The starting design was a nanobody that met its target, a haloacid dehalogenase-like hydrolase from Brevibacterium, with all three CDRs, pairing with a strand and covering the neighbouring helix.

Target sequence: MDALMLINVTDSQSQVLSKAIVAGGIVVEAFTGDREPRSVTDEDFDTLVVHSDVPDVFDGVDDLAPGLESMGVDRVIFVGDSADEAIDQTATAAIVLGFDAVIVTESSEHVQQAVESGAQVSTDVWLRM

Starting nanobody: EVQLVESGGGLVQPGGSLRLSCAASGRTLGLHLMAWYRQAPGKGRELVAGILGGSYTKYADSVKGRFTISRDNAKNTLYLQMNSLRPEDTAVYYCAAATEVYGSGGSYDESGFDYWGQGTLVTVSS

Structure prediction before any mutation:
């Protein structure tokens, strides 16, 4: 089962988010450091919002990986600015934790540690979600 | 809008059992952090048990081995099975759900829960 993780996305990448929600997918919106979440209404439990003090979201929110595993998640799809260190670090951690990882980006330039650890790069994986 | 409604409270003798239910209206809460809290007369609310995702659970030390939290996502319902009840378990029990999870050990801080039920009274008395 796939989970979509948006990291530090304040402007909805609305096609990806909307498709995941319509499909009944598992969606996590992660914010690192002192970044504030995107504005969401409290009536809308479509996504889980998490706050991490560190760039590695799985380290910063230590219940998240067990929580996702208990829902049957085995692949995480990462969306955000690939130059954000949180993308590379969190995707690397996902691989170490036993998830498959895909990063939505055109270039692996800023996500080399994740790719070397076994993460894949794609521009269109969310179309098949 | 999410609404939480507890049921299943009542009067029970020491050593007895009860099962509390919390029905969530409107939405599937299967990934979200949910918890049971209780408040005894003259005391603050305290965490009893919590669940994240399908089955990642935590318990207060005072209830470990006696209480079991579970959820049924098909029925959108949270449960608390309470066995070997003691007089000190007497309290109003509340169901809670969080829209946000904060890392650093504060996941079950009371202030992080956005939605609360009205509570159901459990009385354990001989």
């Amino acid at each position: 089962m796939d989970a979509l993780m948006l990291i530090n996305v304040t402007d909805s990448q609305s096609q990806v988010l909307s498709k995941a929600i319509v499909a009944g997918g598992i969606v996590v919106e992660a914010f690192t450091g002192d970044r504030e979440p995107r504005s969401v209404t409290d009536e809308d439990f479509d996504t889980l919002v998490v706050h991490s003090d560190v760039p590695d979201v799985f380290d910063g929110v230590d219940d998240l990986a067990p929580g996702l595993e208990s829902m049957g998640v085995d692949r995480v799809i990462f969306v955000g600015d690939s130059a954000d260190e949180a993308i590379d670090q969190t995707a690397t951690a996902a691989i170490v934790l036993g998830f498959d990882a895909v990063i939505v980006t055109e270039s692996s330039e800023h996500v080399q540690q994740a790719v070397e650890s076994g993460a894949q790069v794609s521009t269109d994986v969310w179309l098949r979600m | 809008e999410v609404q939480l409604v507890e049921s299943g409270g009542g009067l029970v003798q020491p050593g007895g059992s009860l099962r509390l239910s919390c029905a969530a209206s409107g939405r599937t809460l299967g990934l979200h952090l949910m918890a049971w809290y209780r408040q005894a007369p003259g005391k603050g609310r305290e965490l009893v048990a919590g669940i994240l995702g399908g089955s990642y659970t935590k318990y207060a030390d005072s209830v470990k081995g006696r209480f079991t939290i579970s959820r049924d996502n098909a029925k959108n319902t949270l449960y608390l099975q309470m066995n070997s009840l003691r007089p000190e378990d007497t309290a109003v029990y509340y169901c809670a759900a969080a829209t946000e999870v904060y890392g650093s050990g504060g996941s079950y801080d009371e202030s992080g829960f956005d939605y609360w039920g009205q509570g159901t009274l459990v009385t354990v008395s001989s």

Numbering is sequential along each chain and follows no antibody scheme. In CDR3, T99, V101 and G103 formed backbone hydrogen bonds with the target strand at V49 and H51. CDR2 lay along the target helix from D63 to S70, with the binder's K58 salt-bridged to target D63. In CDR1, R27 paired with target D46, and L31 rested against target I26 and L48. All structures and effects on binding came from computation, and none was measured.

With K58N+A98Y+V101Y, predicted affinity fell, and the starting design remained the template. The mutant could not be placed reliably on the target. It gave up the lysine that paired with target D63 and put bulky rings in and near the strand-pairing segment. Either could have hurt, but the swaps were not separated.

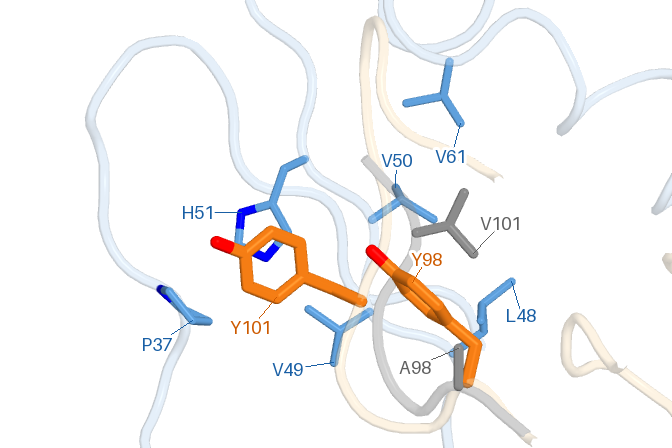
V101Y and A98Y, laid onto the earlier pose near target L48, V49, V50 and H51, with old side chains gray, new ones orange and target residues blue. Dashes in these pictures mark polar contacts in a single prediction; the discussion ignores those that don't recur across predictions.

Computed binding went up with L31Y+V101I+S104G, which became the template. Y31 kept the leucine's contacts, reached target M71 and hydrogen-bonded to the backbone of target V27 and D46. I101 preserved the strand pairing and added contact with target L48, while G104, like the serine, only grazed target G60. Fuller hydrophobic packing may have helped, though no single swap could be credited.

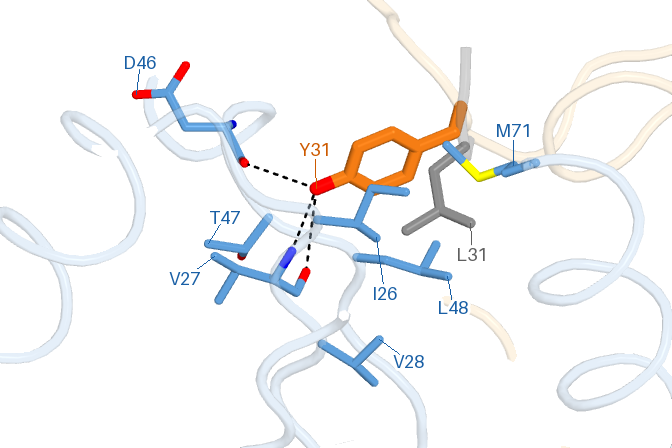
L31Y beside target I26, V27, D46, L48 and M71.

G53I was expected to reduce affinity and was dropped. Where glycine had hardly met the helix, isoleucine lay against target L48, L64, G67, L68 and M71. Other binder residues lost ground, however: G54 its hydrogen bond to target S70, L52 its contact with target G67, and Y31 its bond to target V27. The β-branched side chain may have filled the space at the cost of displacing its neighbours.

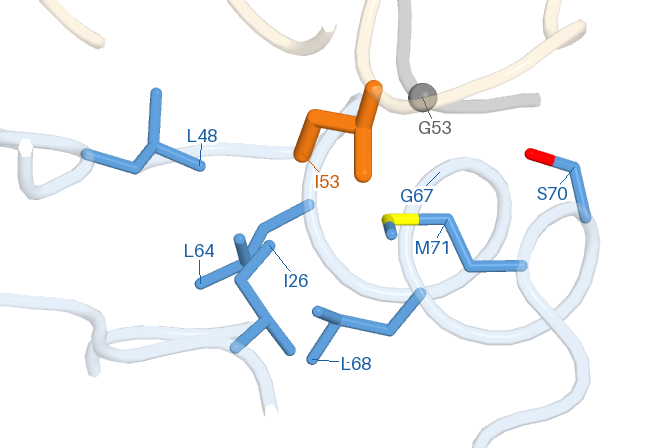
G53I among target L48, L64, G67, L68 and M71.

Predicted affinity fell sharply with I101M, so isoleucine stayed. Methionine retained the backbone pairing and reached beyond target L48 to V50 and V61, but the hydrogen bonds from E100 to target H51 and from Y31 to target V27 disappeared. A long, flexible side chain seemed to suit this site less than a compact, strand-favoring one, despite touching more of the target.

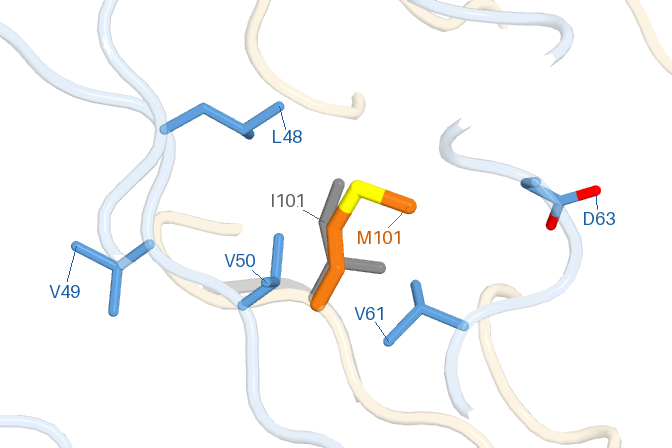
I101M near target L48, V50 and V61.

S107K lowered computed binding and was set aside. The serine's hydrogen bond to target D63 became a salt bridge, while Y56 lost contact with target G67. Since the binder's K58 already paired with that aspartate, a second lysine probably offered little to offset the cost of immobilizing it.

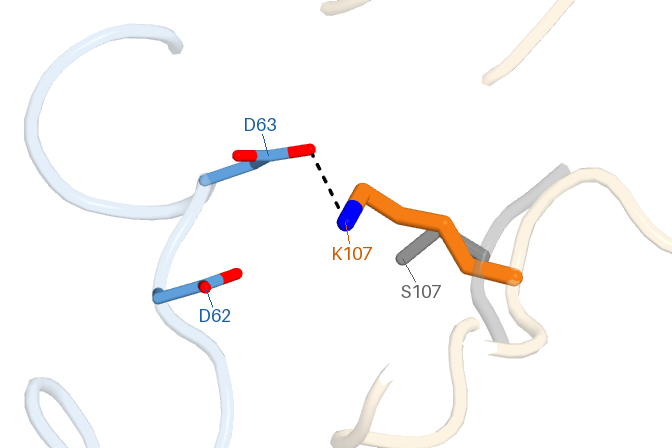
S107K beside target D62 and D63.

Y108G sent predicted affinity steeply down and was not kept. The tyrosine had only brushed target D63, yet without it no dependable binding pose emerged. Direct contacts did not explain this. The ring may have supported the shape of CDR3, which glycine would leave more flexible.

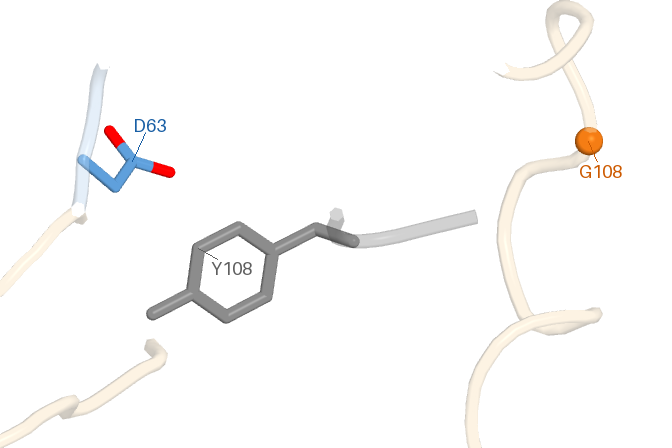
Y108G, laid onto the earlier pose near target D63.

Computed binding was essentially unchanged by Y115N, and the template stood. Neither residue made a lasting contact with the target, consistent with this end of CDR3 lying outside the interface.

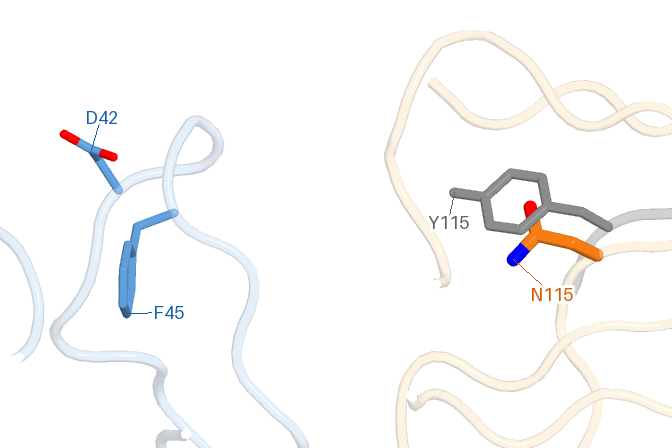
Y115N with target D42 and F45.

L52F was expected to enhance affinity and was carried forward. Phenylalanine kept the leucine's contacts with target D63 and G67 and extended to target L48 and L64, spanning the hydrophobic surface between strand and helix. CDR1 adjusted: Y31 let go of target I26 and V27, and H32 moved its hydrogen bond from target T47 to D46. The ring's added packing apparently outweighed those losses.

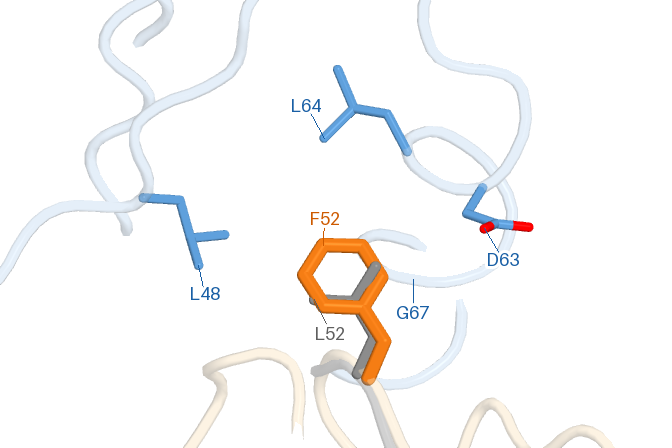
L52F among target L48, D63, L64 and G67.

Y31L+S107I+Y108W left predicted affinity about level and was not adopted. L31 held on to target M71 but lacked the tyrosine's contacts with target D46 and L48. I107 touched target D63 without a hydrogen bond, W108 scarcely reached it, and the binder's K58 lost its salt bridge. The level result could have concealed opposing effects.

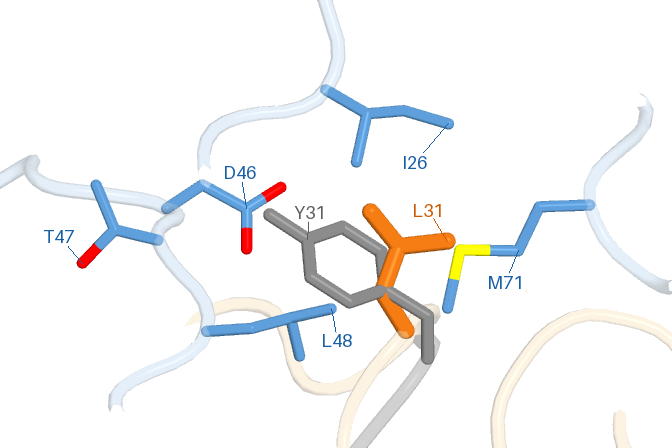
Y31L near target D46, L48 and M71.

Computed binding went down with Y102T, so the tyrosine was retained. Its ring had lain against target H51, which threonine hardly reached. E100 also lost its hydrogen bond to that histidine, although it gained contact with target P37. A broad aromatic face probably helped organize this part of the interface.

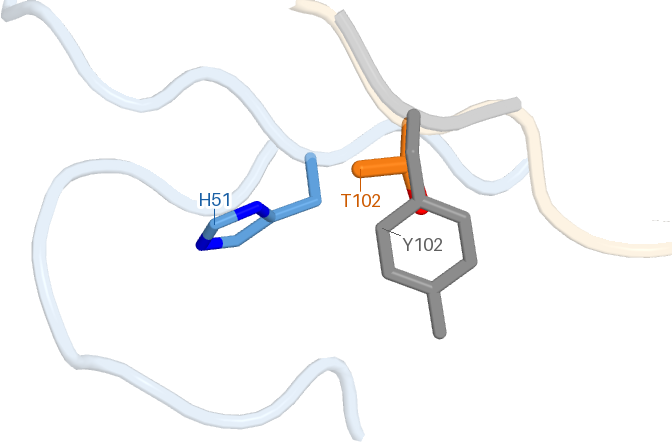
Y102T beside target H51.

Y56D+T99V+G103E was expected to reduce affinity greatly and was discarded. No trustworthy pose was found. Y56 had covered target D63, P66 and G67, and an aspartate there would bring like charges together. G103 had paired with the backbone of target H51, where a side chain might not fit, whereas T99 had only skimmed target V49. The share of each swap remained unknown.

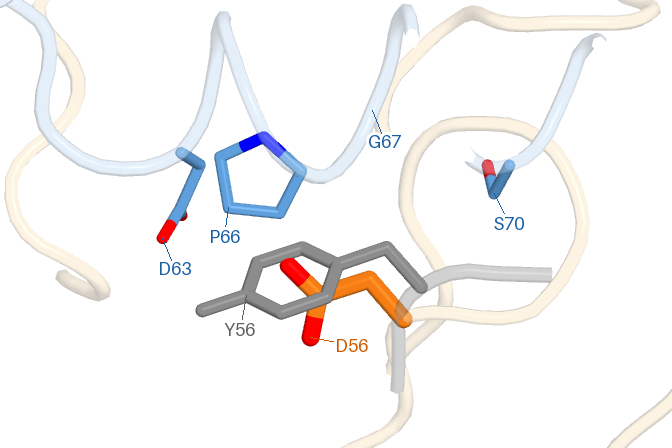
Y56D with target D63, P66, G67 and S70.

Predicted affinity fell for Y31L+H32F+S55A, leaving the template as it was. F32 took over the contacts with target L48 and M71 as L31 disengaged, but both positions lost their hydrogen bonds to target D46. A55 kept its backbone bond to target S70, while Y56 lost its own. The new nonpolar contacts seemingly did not repay these losses.

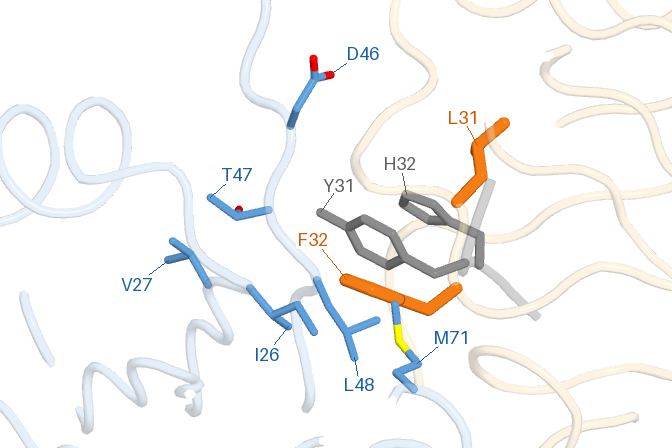
H32F and Y31L near target D46, T47, L48 and M71.

On its own, S107I raised computed binding and entered the template. Isoleucine rested against target D63 without the serine's hydrogen bond, and the binder's K58 again lost its salt bridge. Meanwhile, H32 regained its bond to the target T47 backbone, and I101 its contact with target L48. This suggested that overall fit mattered more than these polar links to the aspartate.

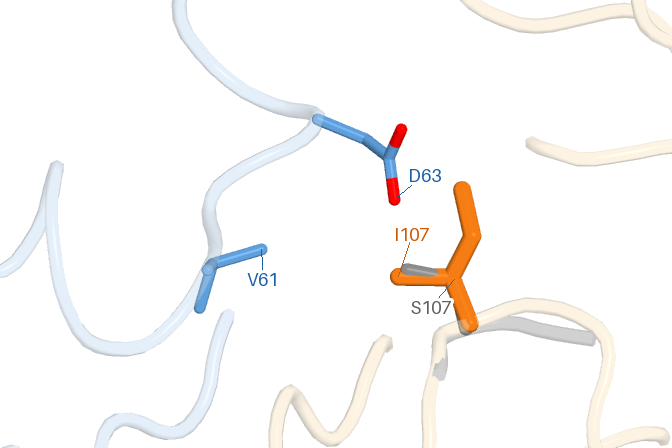
S107I beside target V61 and D63.

R27H made no appreciable difference to predicted affinity, and arginine stayed. The salt bridge to target D46 became a hydrogen bond, and the binder's H27, V2, L29 and H32 gathered against target F45. Hydrogen bonds from H32 to target D46 and from Y56 to target S70 were lost, so the exchanges appeared to cancel.

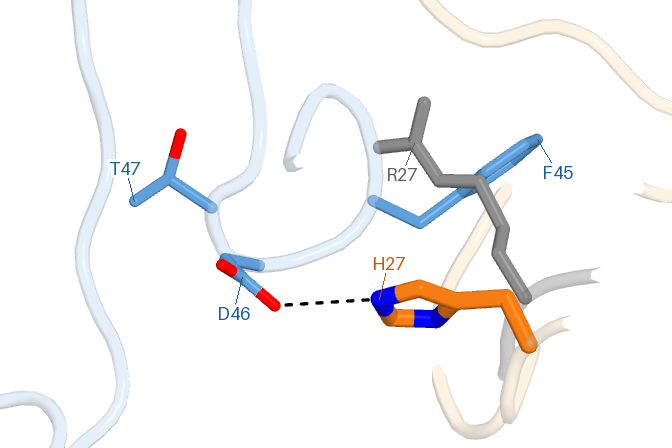
R27H near target F45, D46 and T47.

With Y31I+H32N+G112A, computed binding went down, and the swaps were dropped. I31 made no stable contact, and N32 touched target M71 in place of the histidine's hydrogen bonds to target D46 and T47. Binder position 112 stayed off the interface, making the CDR1 losses the likelier cause.

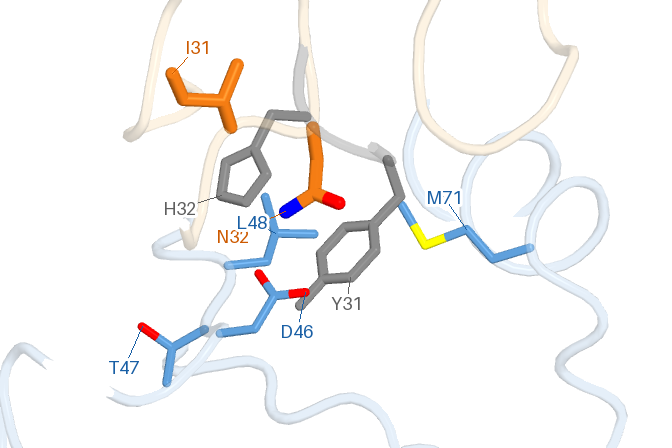
Y31I and H32N near target D46, T47, L48 and M71, with the old binder laid onto the new pose.

Predicted affinity rose with Y31L+G53L+I101V, which became the template. L53 settled against target L48, G67, L68 and M71, while L31 withdrew and H32 reached target L48. V101 kept the strand pairing, its side chain now meeting target V50 instead of L48. R27 lost its salt bridge, and L29 met target D44. Unlike the earlier I53, L53 left the bond from G54 to target S70 intact. Leucine's shape or the room vacated by Y31 may have allowed this, but the accompanying swaps and different template prevented a firm assignment.

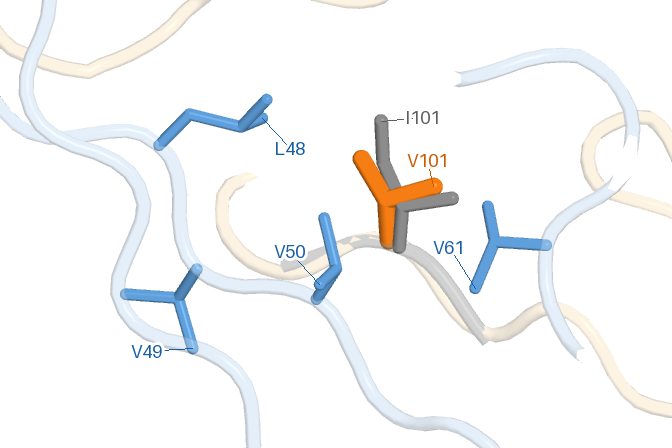
I101V beside target L48, V49, V50 and V61.

That mutant was the best design overall, with a confidently modelled interface and predicted affinity far above the start. Its net swaps were L52F+G53L+S104G+S107I, since binder positions 31 and 101 had reverted.

Final nanobody: EVQLVESGGGLVQPGGSLRLSCAASGRTLGLHLMAWYRQAPGKGRELVAGIFLGSYTKYADSVKGRFTISRDNAKNTLYLQMNSLRPEDTAVYYCAAATEVYGGGGIYDESGFDYWGQGTLVTVSS

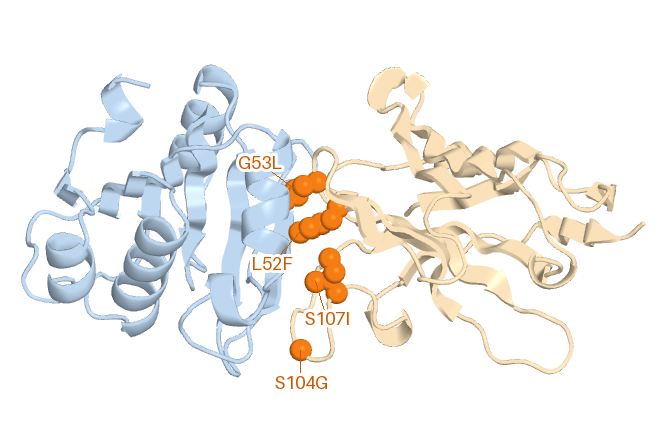
The whole final complex, with the target pale blue, the binder pale orange and side chains that differ from the start as orange spheres.

The predictions favored a binder that paired its CDR3 backbone with target V49 and H51 and covered the hydrophobic patch of target L48, L64, G67, L68 and M71. On the binder, that meant an aromatic ring at 52, leucine at 53 (tested only alongside L31 and V101), compact valine or isoleucine at 101, and tyrosine at 102. Isoleucine at 107 did better than serine or lysine, despite facing target D63. The best design also kept H32 bonded to target D46, G54 through Y56 to target S70, and E100 and G103 to target H51. The predictions disfavored methionine at 101, threonine at 102, glycine at 108 and, in the setting tested, isoleucine at 53, along with the combinations that replaced H32, put tyrosines at 98 and 101, or placed acids at 56 and 103.